Designing a nanobody against XisI

The target is XisI, a bacterial protein, and the sequence used here may be just one domain of it.

Target sequence: MDKLESYRCCIQTLLEKYAQSKFLNNEAENQLFFDPIRNHYQLMRVGWKDLERIYYTVLHFDIKDGKIWLQHNATDVDVGQELMEMGVAQEDIVLGLHPAYKRPYTGYGIA

The site combines a helical stretch from Asp2 to Lys17 with a second patch, where helical Glu85 and Met86 lead into a loop at Gly87 to Ala89. The binder is a nanobody of 116 residues, numbered sequentially rather than by an antibody scheme.

Starting nanobody: QVQLVESGGGLVQPRGSLRLSCAASGFTSNIGLMSWYRQAPGKEREMVSTISRRGSLINYSDSVKGRFTISRDNAKNTVYLHMNSLKPEDTAVYYCNALSIYENPWGQGTQVTVSS

Computed backbone of the complex, before any changes:
Amino acid sequence: MDKLESYRCCIQTLLEKYAQSKFLNNEAENQLFFDPIRNHYQLMRVGWKDLERIYYTVLHFDIKDGKIWLQHNATDVDVGQELMEMGVAQEDIVLGLHPAYKRPYTGYGIA
Amino acid sequence: QVQLVESGGGLVQPRGSLRLSCAASGFTSNIGLMSWYRQAPGKEREMVSTISRRGSLINYSDSVKGRFTISRDNAKNTVYLHMNSLKPEDTAVYYCNALSIYENPWGQGTQVTVSS
């Protein structure tokens, strides 16, 4: 069996952790969007702080051709290192949030 | 010769408890994520719980939150699932999975039957 189902578990486990963040005053909520058929996985924050709209993607992962693509990261954490701790091979992590010419210099996969 | 061996399944009454174990052997690299899945007759296999190597990342399916607890003992390369407040809906074959850089095996499964 290939690693696809386990990689899905890694992504979901990571996103569930970040979805547990607390919000003071109930200003926003974390929303998880898992599409395991098409392999799109996203955490969003949605709400209001006074008159300011809170509406943005916190983390977005895809799985493409057996590799985990980090498409967006609004955290200050290197989530690739967390994936590697879970057993994801470093070459199977692609920093999609960088253009292709920068990826060879990241130490992660280049797709 | 990578192997996962589940044990601890059986027949139990509703509201009862069971402890499942899964011992890993033969891995050539550190084991990262360890997971429990289950499959009831006629249903797709579903994730039950996951735990990272250091135990810092743990996930539970909504159907088992508050009733099941996952833990691991890295010295024994063993993951556990403590199952409390069991319901007939928990009846399934429970499978262990482990992910490392080189290996991603499944166990053969252990039957848990909760009588109605």

Each step mutates the best design so far, called the parent sequence, and is compared with it. All structures and outcomes come from computational prediction, with nothing measured in an assay.

The first step is Ser100Glu in the nanobody's CDR3, where serine only grazes the target's Lys3 and Gly87. Computed binding goes down. The variant has no reliable binding pose, perhaps because a longer, charged side chain fits poorly beside the target's loop.

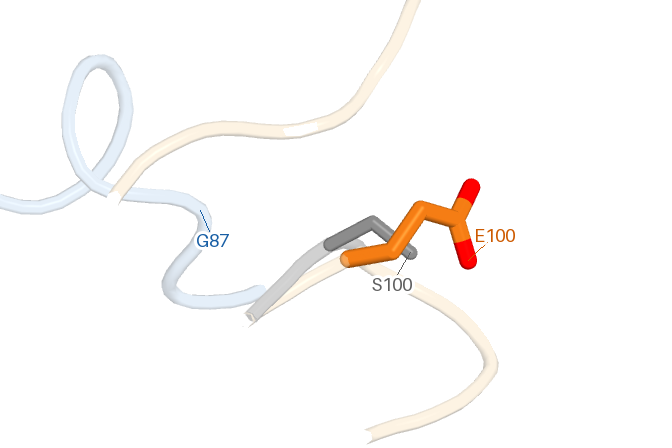
Ser100Glu beside target Gly87, with the old side chain gray, the new one orange and target residues blue. The close-ups each come from a single predicted structure, whose polar contacts are dashed; the discussion ignores those that don't recur across predictions.

Ile101Pro changes the next CDR3 residue, which rests against the target's Ala89 and makes a backbone hydrogen bond to Lys3. The variant ranks higher and becomes the parent sequence. Proline keeps both contacts, so the gain may come from its ring holding the loop in a suitable shape.

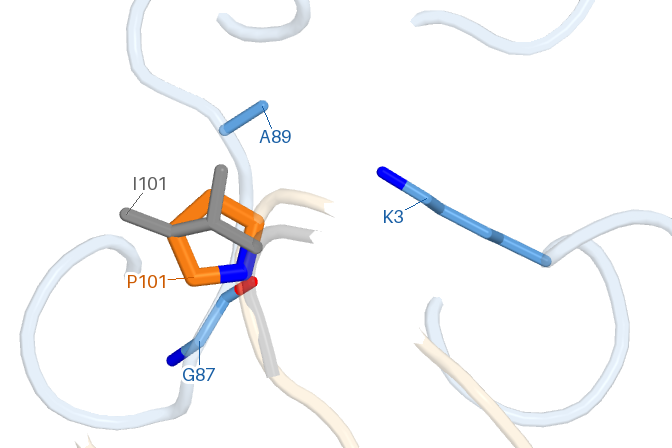
Ile101Pro with target Lys3, Gly87 and Ala89.

In CDR2, Asn59Ser shortens a side chain lying against the target's Thr13 and Glu16. Computed binding is essentially unchanged, and the parent keeps asparagine. Serine still touches Thr13 and hydrogen-bonds to Glu16, apparently an even trade of packing for a polar contact.

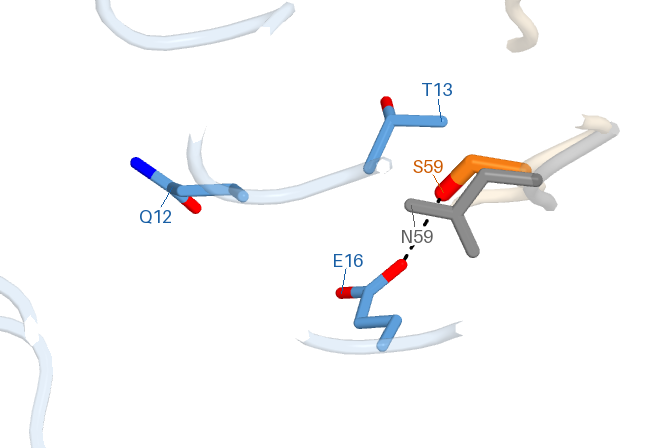
Asn59Ser with target Gln12, Thr13 and Glu16.

Leu99Thr alters a CDR3 residue that sits against the target's Ser6, Tyr7 and Gly87. The mutation is predicted to diminish binding sharply. No dependable pose emerges. Leucine spans both parts of the site, and the shorter, more polar threonine probably cannot fill that space.

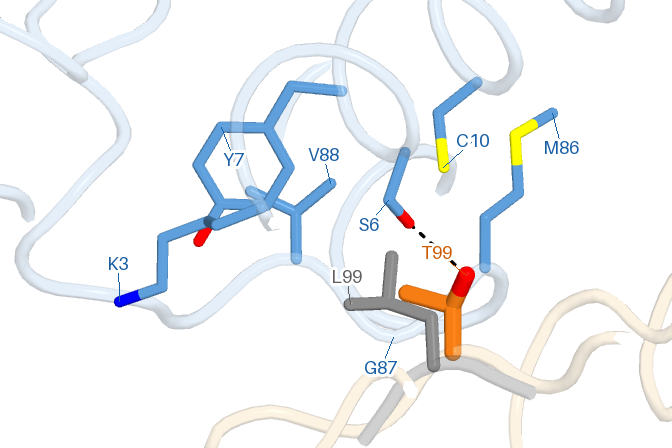
Leu99Thr among target Lys3, Ser6, Tyr7, Cys10, Met86 and Gly87.

Leu33Phe and Leu99Met come together. Leu33, in CDR1, contacts the target's Cys9, Cys10 and Met86 and forms a backbone-to-backbone hydrogen bond with Met86, while Leu99 touches Ser6, Tyr7 and Gly87. The pair ranks far lower, with no trustworthy pose. Both replacements are hydrophobic, which suggests that shape matters here, though either could be responsible.

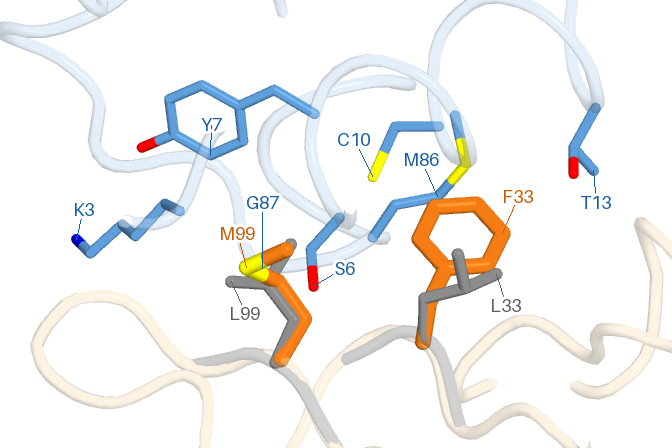
Leu33Phe and Leu99Met laid onto the parent's pose, near target Ser6, Tyr7, Cys10, Met86 and Gly87.

Gly32Ile adds a side chain in CDR1, where glycine lightly brushes the target's Glu85, Met86 and Gly87. Computed binding goes down steeply, and the model cannot place the nanobody with confidence. There may be no room for a side chain so close to the target's backbone.

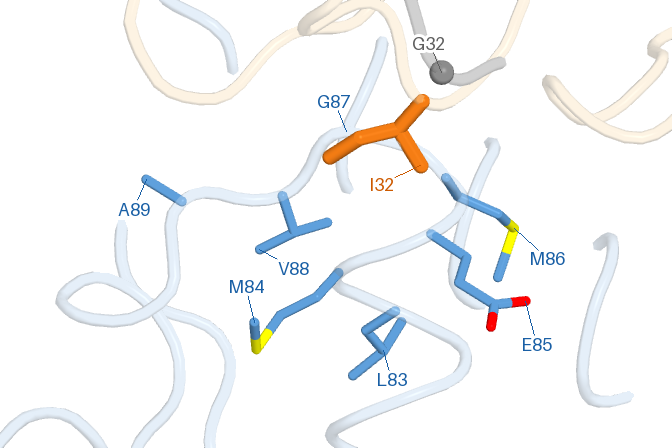
Gly32Ile laid onto the parent's pose, beside target Glu85, Met86 and Gly87.

The next step combines Arg54Tyr and Pro101Met. Arg54, in CDR2, began with a salt bridge to the target's Glu85 but scarcely reaches it in the current parent. Pro101 contacts Lys3 and Ala89. The variant ranks much lower and lacks a convincing pose. Losing the arginine's charge or the proline's rigidity could each account for this.

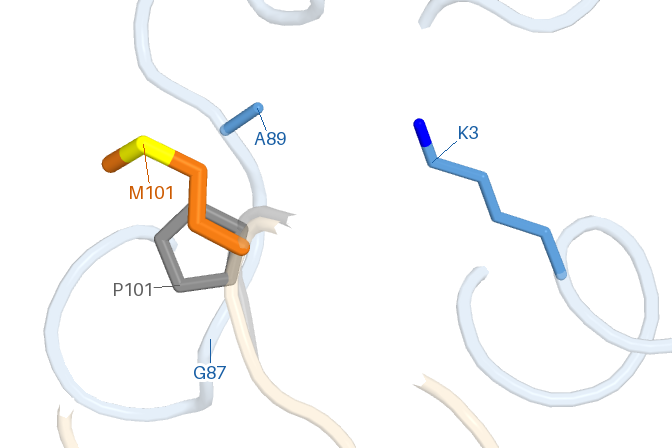
Pro101Met, one of the two mutations, with target Lys3, Gly87 and Ala89.

Ser100Tyr puts an aromatic ring where serine skims the target's Lys3 and Gly87. It is predicted to diminish binding greatly. The pose becomes uncertain, as with glutamate, so size may matter here even without charge.

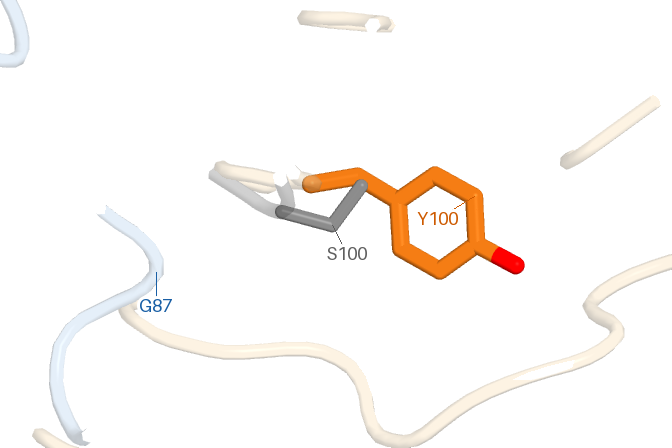
Ser100Tyr beside target Gly87.

Gly32Thr with Ser100Pro changes two small residues, the first just touching the target's Glu85 to Gly87, the second Lys3 and Gly87. Computed binding goes far down, with no reliable pose. Threonine could crowd the target or proline could distort CDR3, and the pairing leaves the cause open.

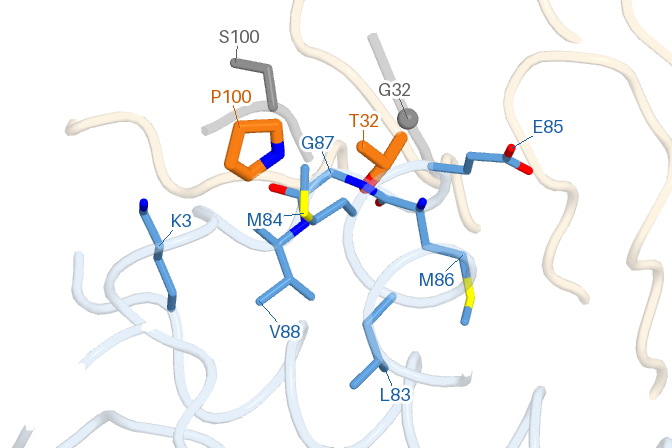
Gly32Thr and Ser100Pro laid onto the parent's pose, near target Lys3, Glu85, Met86 and Gly87.

Arg54Tyr is now paired with Asn104Glu. Arg54 has only slight contact with the target's Glu85, whereas Asn104, in CDR3, lies against Lys3 and hydrogen-bonds to Ser6. This variant ranks far lower, and its placement is uncertain. Glutamate cannot donate a side-chain hydrogen bond as asparagine can, and it brings negative charge near the target's Asp2 and Glu5. The tyrosine could also be to blame.

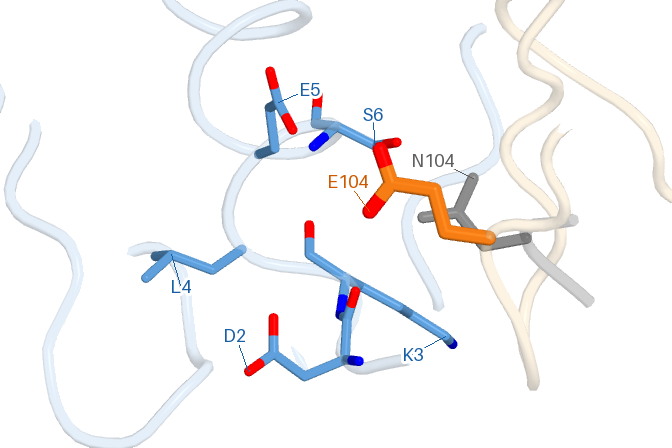
Asn104Glu laid onto the parent's pose, near target Asp2, Lys3, Glu5 and Ser6.

Gly32Leu returns to the glycine bordering the target's Glu85, Met86 and Gly87. Computed binding goes down heavily, again without a credible pose. Leucine branches farther from the backbone than isoleucine yet fares similarly, suggesting a need for glycine's small size or backbone freedom.

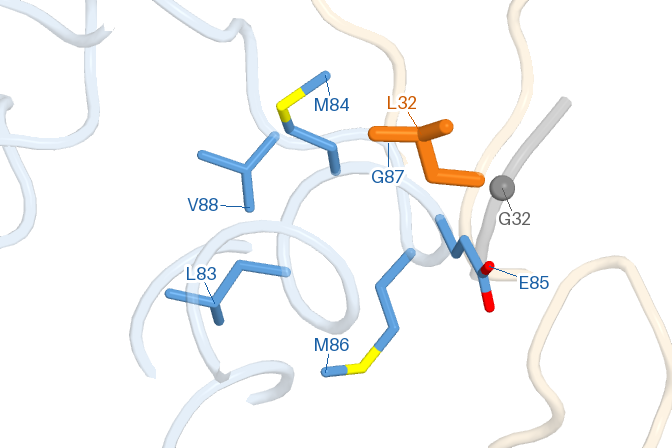
Gly32Leu laid onto the parent's pose, beside target Glu85, Met86 and Gly87.

Ser35Leu enlarges a CDR1 residue in faint contact with the target's Cys9. The design ranks much lower. Leucine does settle against Cys9, but the nanobody's Thr50 loses its own contact there. In the framework, Tyr37 loses its packing on the target's Glu5, and Arg45 its salt bridge to the same residue. The added bulk seems to wedge the nanobody away from the helix.

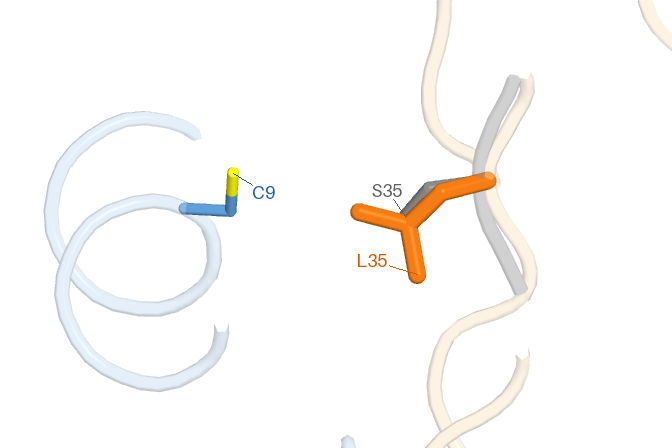
Ser35Leu with target Cys9.

Thr50Asp changes a CDR2 residue that rests on the target's Cys9 and hydrogen-bonds to Thr13. A large drop in computed binding follows, and no firm pose is found. Aspartate lacks threonine's methyl and hydroxyl groups, and burying its charge against uncharged residues is probably costly.

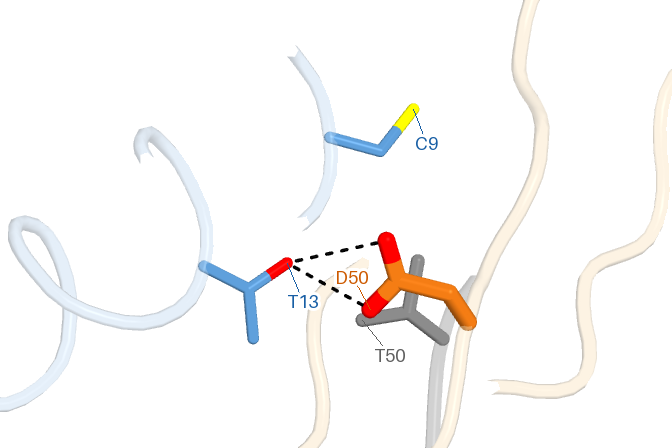
Thr50Asp with target Cys9 and Thr13.

Leu99Ile and Ser100Ala alter neighbors, the leucine touching the target's Ser6, Tyr7 and Gly87 and the serine grazing Lys3 and Gly87. Together they are predicted to diminish binding severely. Isoleucine keeps Ser6 and Gly87 but exchanges Tyr7 for Cys9 and Cys10, which the nanobody's Leu33 no longer touches. Alanine just reaches Gly87. The nanobody's Tyr37 moves from Glu5 to Met1, and its Arg53 and Arg54 come to rest on Glu85. Even conservative changes appear to rearrange this interface, though neither mutation can be singled out.

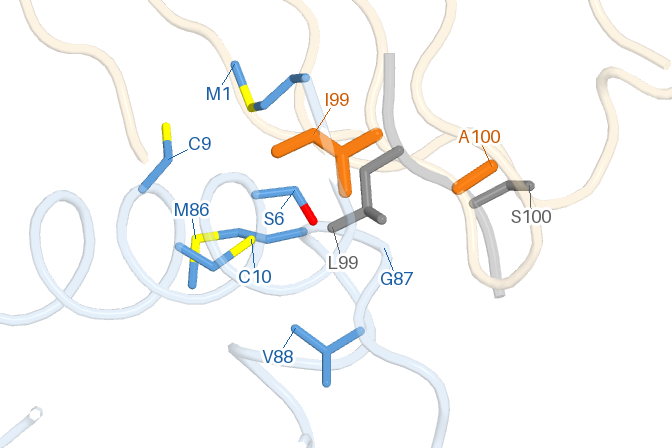
Leu99Ile and Ser100Ala with target Met1, Ser6, Cys9, Cys10 and Gly87.

Ser100Leu places an aliphatic side chain at the serine near the target's Lys3 and Gly87. It ranks far lower. Leucine hardly touches Gly87, and although the nanobody's Tyr102 gains contact with Glu91, its Arg45 loses the salt bridge to Glu5. Charged, aromatic and aliphatic replacements have each lowered the ranking, so the compact serine may help set the shape of CDR3.

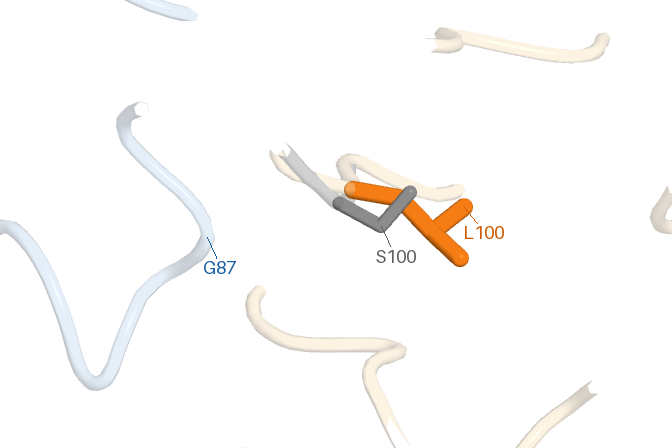
Ser100Leu beside target Gly87.

Leu33Val is combined with Asn59Lys. Leu33 contacts the target's Cys9, Cys10 and Met86, and Asn59 lies against Thr13 and Glu16. Computed binding goes up, and both mutations enter the parent sequence. Valine gives up Cys9 but retains Cys10, Met86 and the backbone hydrogen bond. Lysine keeps both of asparagine's contacts and adds a salt bridge to Glu16, while the nanobody's Thr50 loses its hydrogen bond to Thr13. The charge pair is a plausible source of the gain, but valine may contribute too.

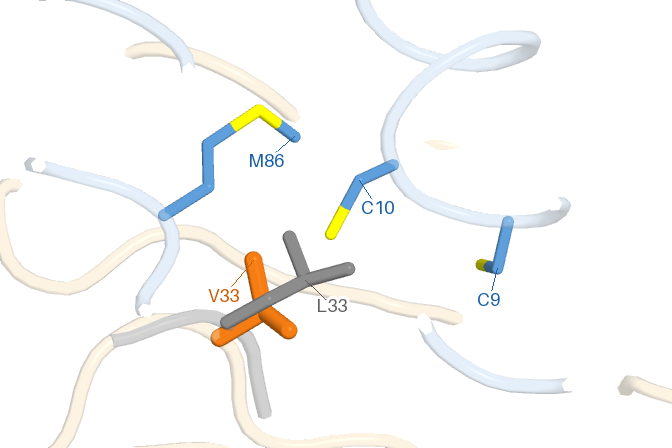
Leu33Val, one of the two mutations, with target Cys9, Cys10 and Met86.

Tyr102Glu replaces a CDR3 residue that only brushes the target's Lys3 and Glu91. The mutation is predicted to boost binding and is carried forward. Glutamate makes no lasting contact with the target, so the contacts do not explain the improvement.

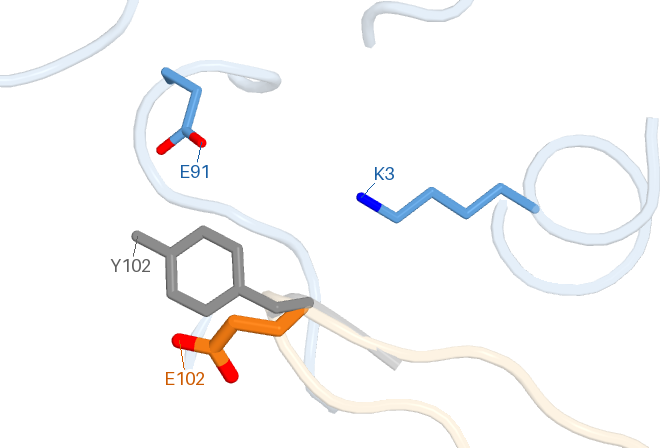
Tyr102Glu with target Lys3 and Glu91.

Val33Tyr and Lys59Ala change the valine that contacts the target's Cys10 and Met86 and the lysine that touches Thr13 and pairs with Glu16. The variant ranks far lower. Tyrosine keeps valine's contacts and also packs against and hydrogen-bonds to Ser6, while alanine loses the salt bridge and scarcely reaches Thr13. The nanobody's Arg54 gains contact with Glu85, but its Asn97 loses a hydrogen bond to Ser6, and Tyr37 and Arg45 both leave Glu5. The ring may displace its neighbors, although the missing lysine could matter as much.

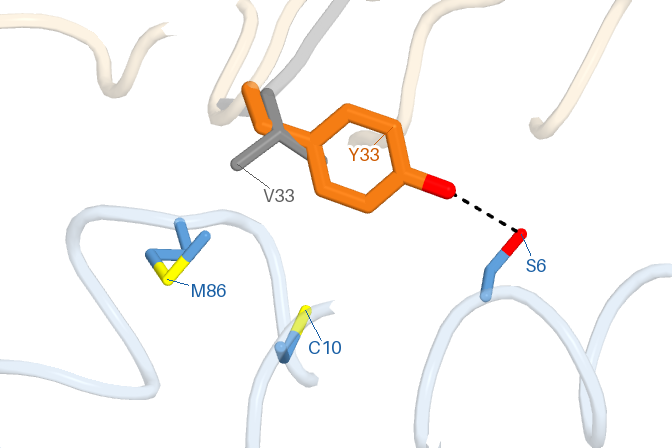
Val33Tyr, one of the two mutations, with target Ser6, Cys10 and Met86.

The best design carries Leu33Val, Asn59Lys, Ile101Pro and Tyr102Glu. It ranks far higher than the starting nanobody, and its interface is predicted with confidence.

Final nanobody: QVQLVESGGGLVQPRGSLRLSCAASGFTSNIGVMSWYRQAPGKEREMVSTISRRGSLIKYSDSVKGRFTISRDNAKNTVYLHMNSLKPEDTAVYYCNALSPEENPWGQGTQVTVSS

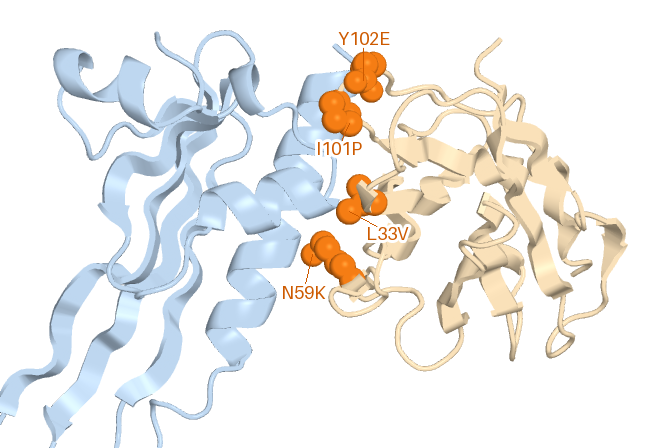
The whole final complex, with the target pale blue, the nanobody pale orange and side chains that differ from the start as orange spheres.

Against this target, the predictions favor a compact nonpolar center. The nanobody's Leu99 spans the target's Ser6, Tyr7 and Gly87, and a modest aliphatic residue at 33 meets Cys10 and Met86 while keeping its backbone hydrogen bond. Uncharged Thr50 covers Cys9, and proline suits position 101 beside Lys3 and Ala89. Leu57, never varied, rests on Lys17 and Met86.

Around that center, the favored design answers the target's acidic residues with positive charge, placing Lys59 at Glu16 and Arg45, alongside Tyr37, at Glu5. Its Asn97 and Asn104 supply hydrogen bonds to Ser6, and glutamate is preferred to tyrosine at 102. The predictions argue against enlarging the nanobody's Gly32, Ser35 or Ser100, replacing Leu99, or putting aspartate at 50. Aromatic residues at 33 or 54 and glutamate at 104 also merit caution, though they appear only in double mutants.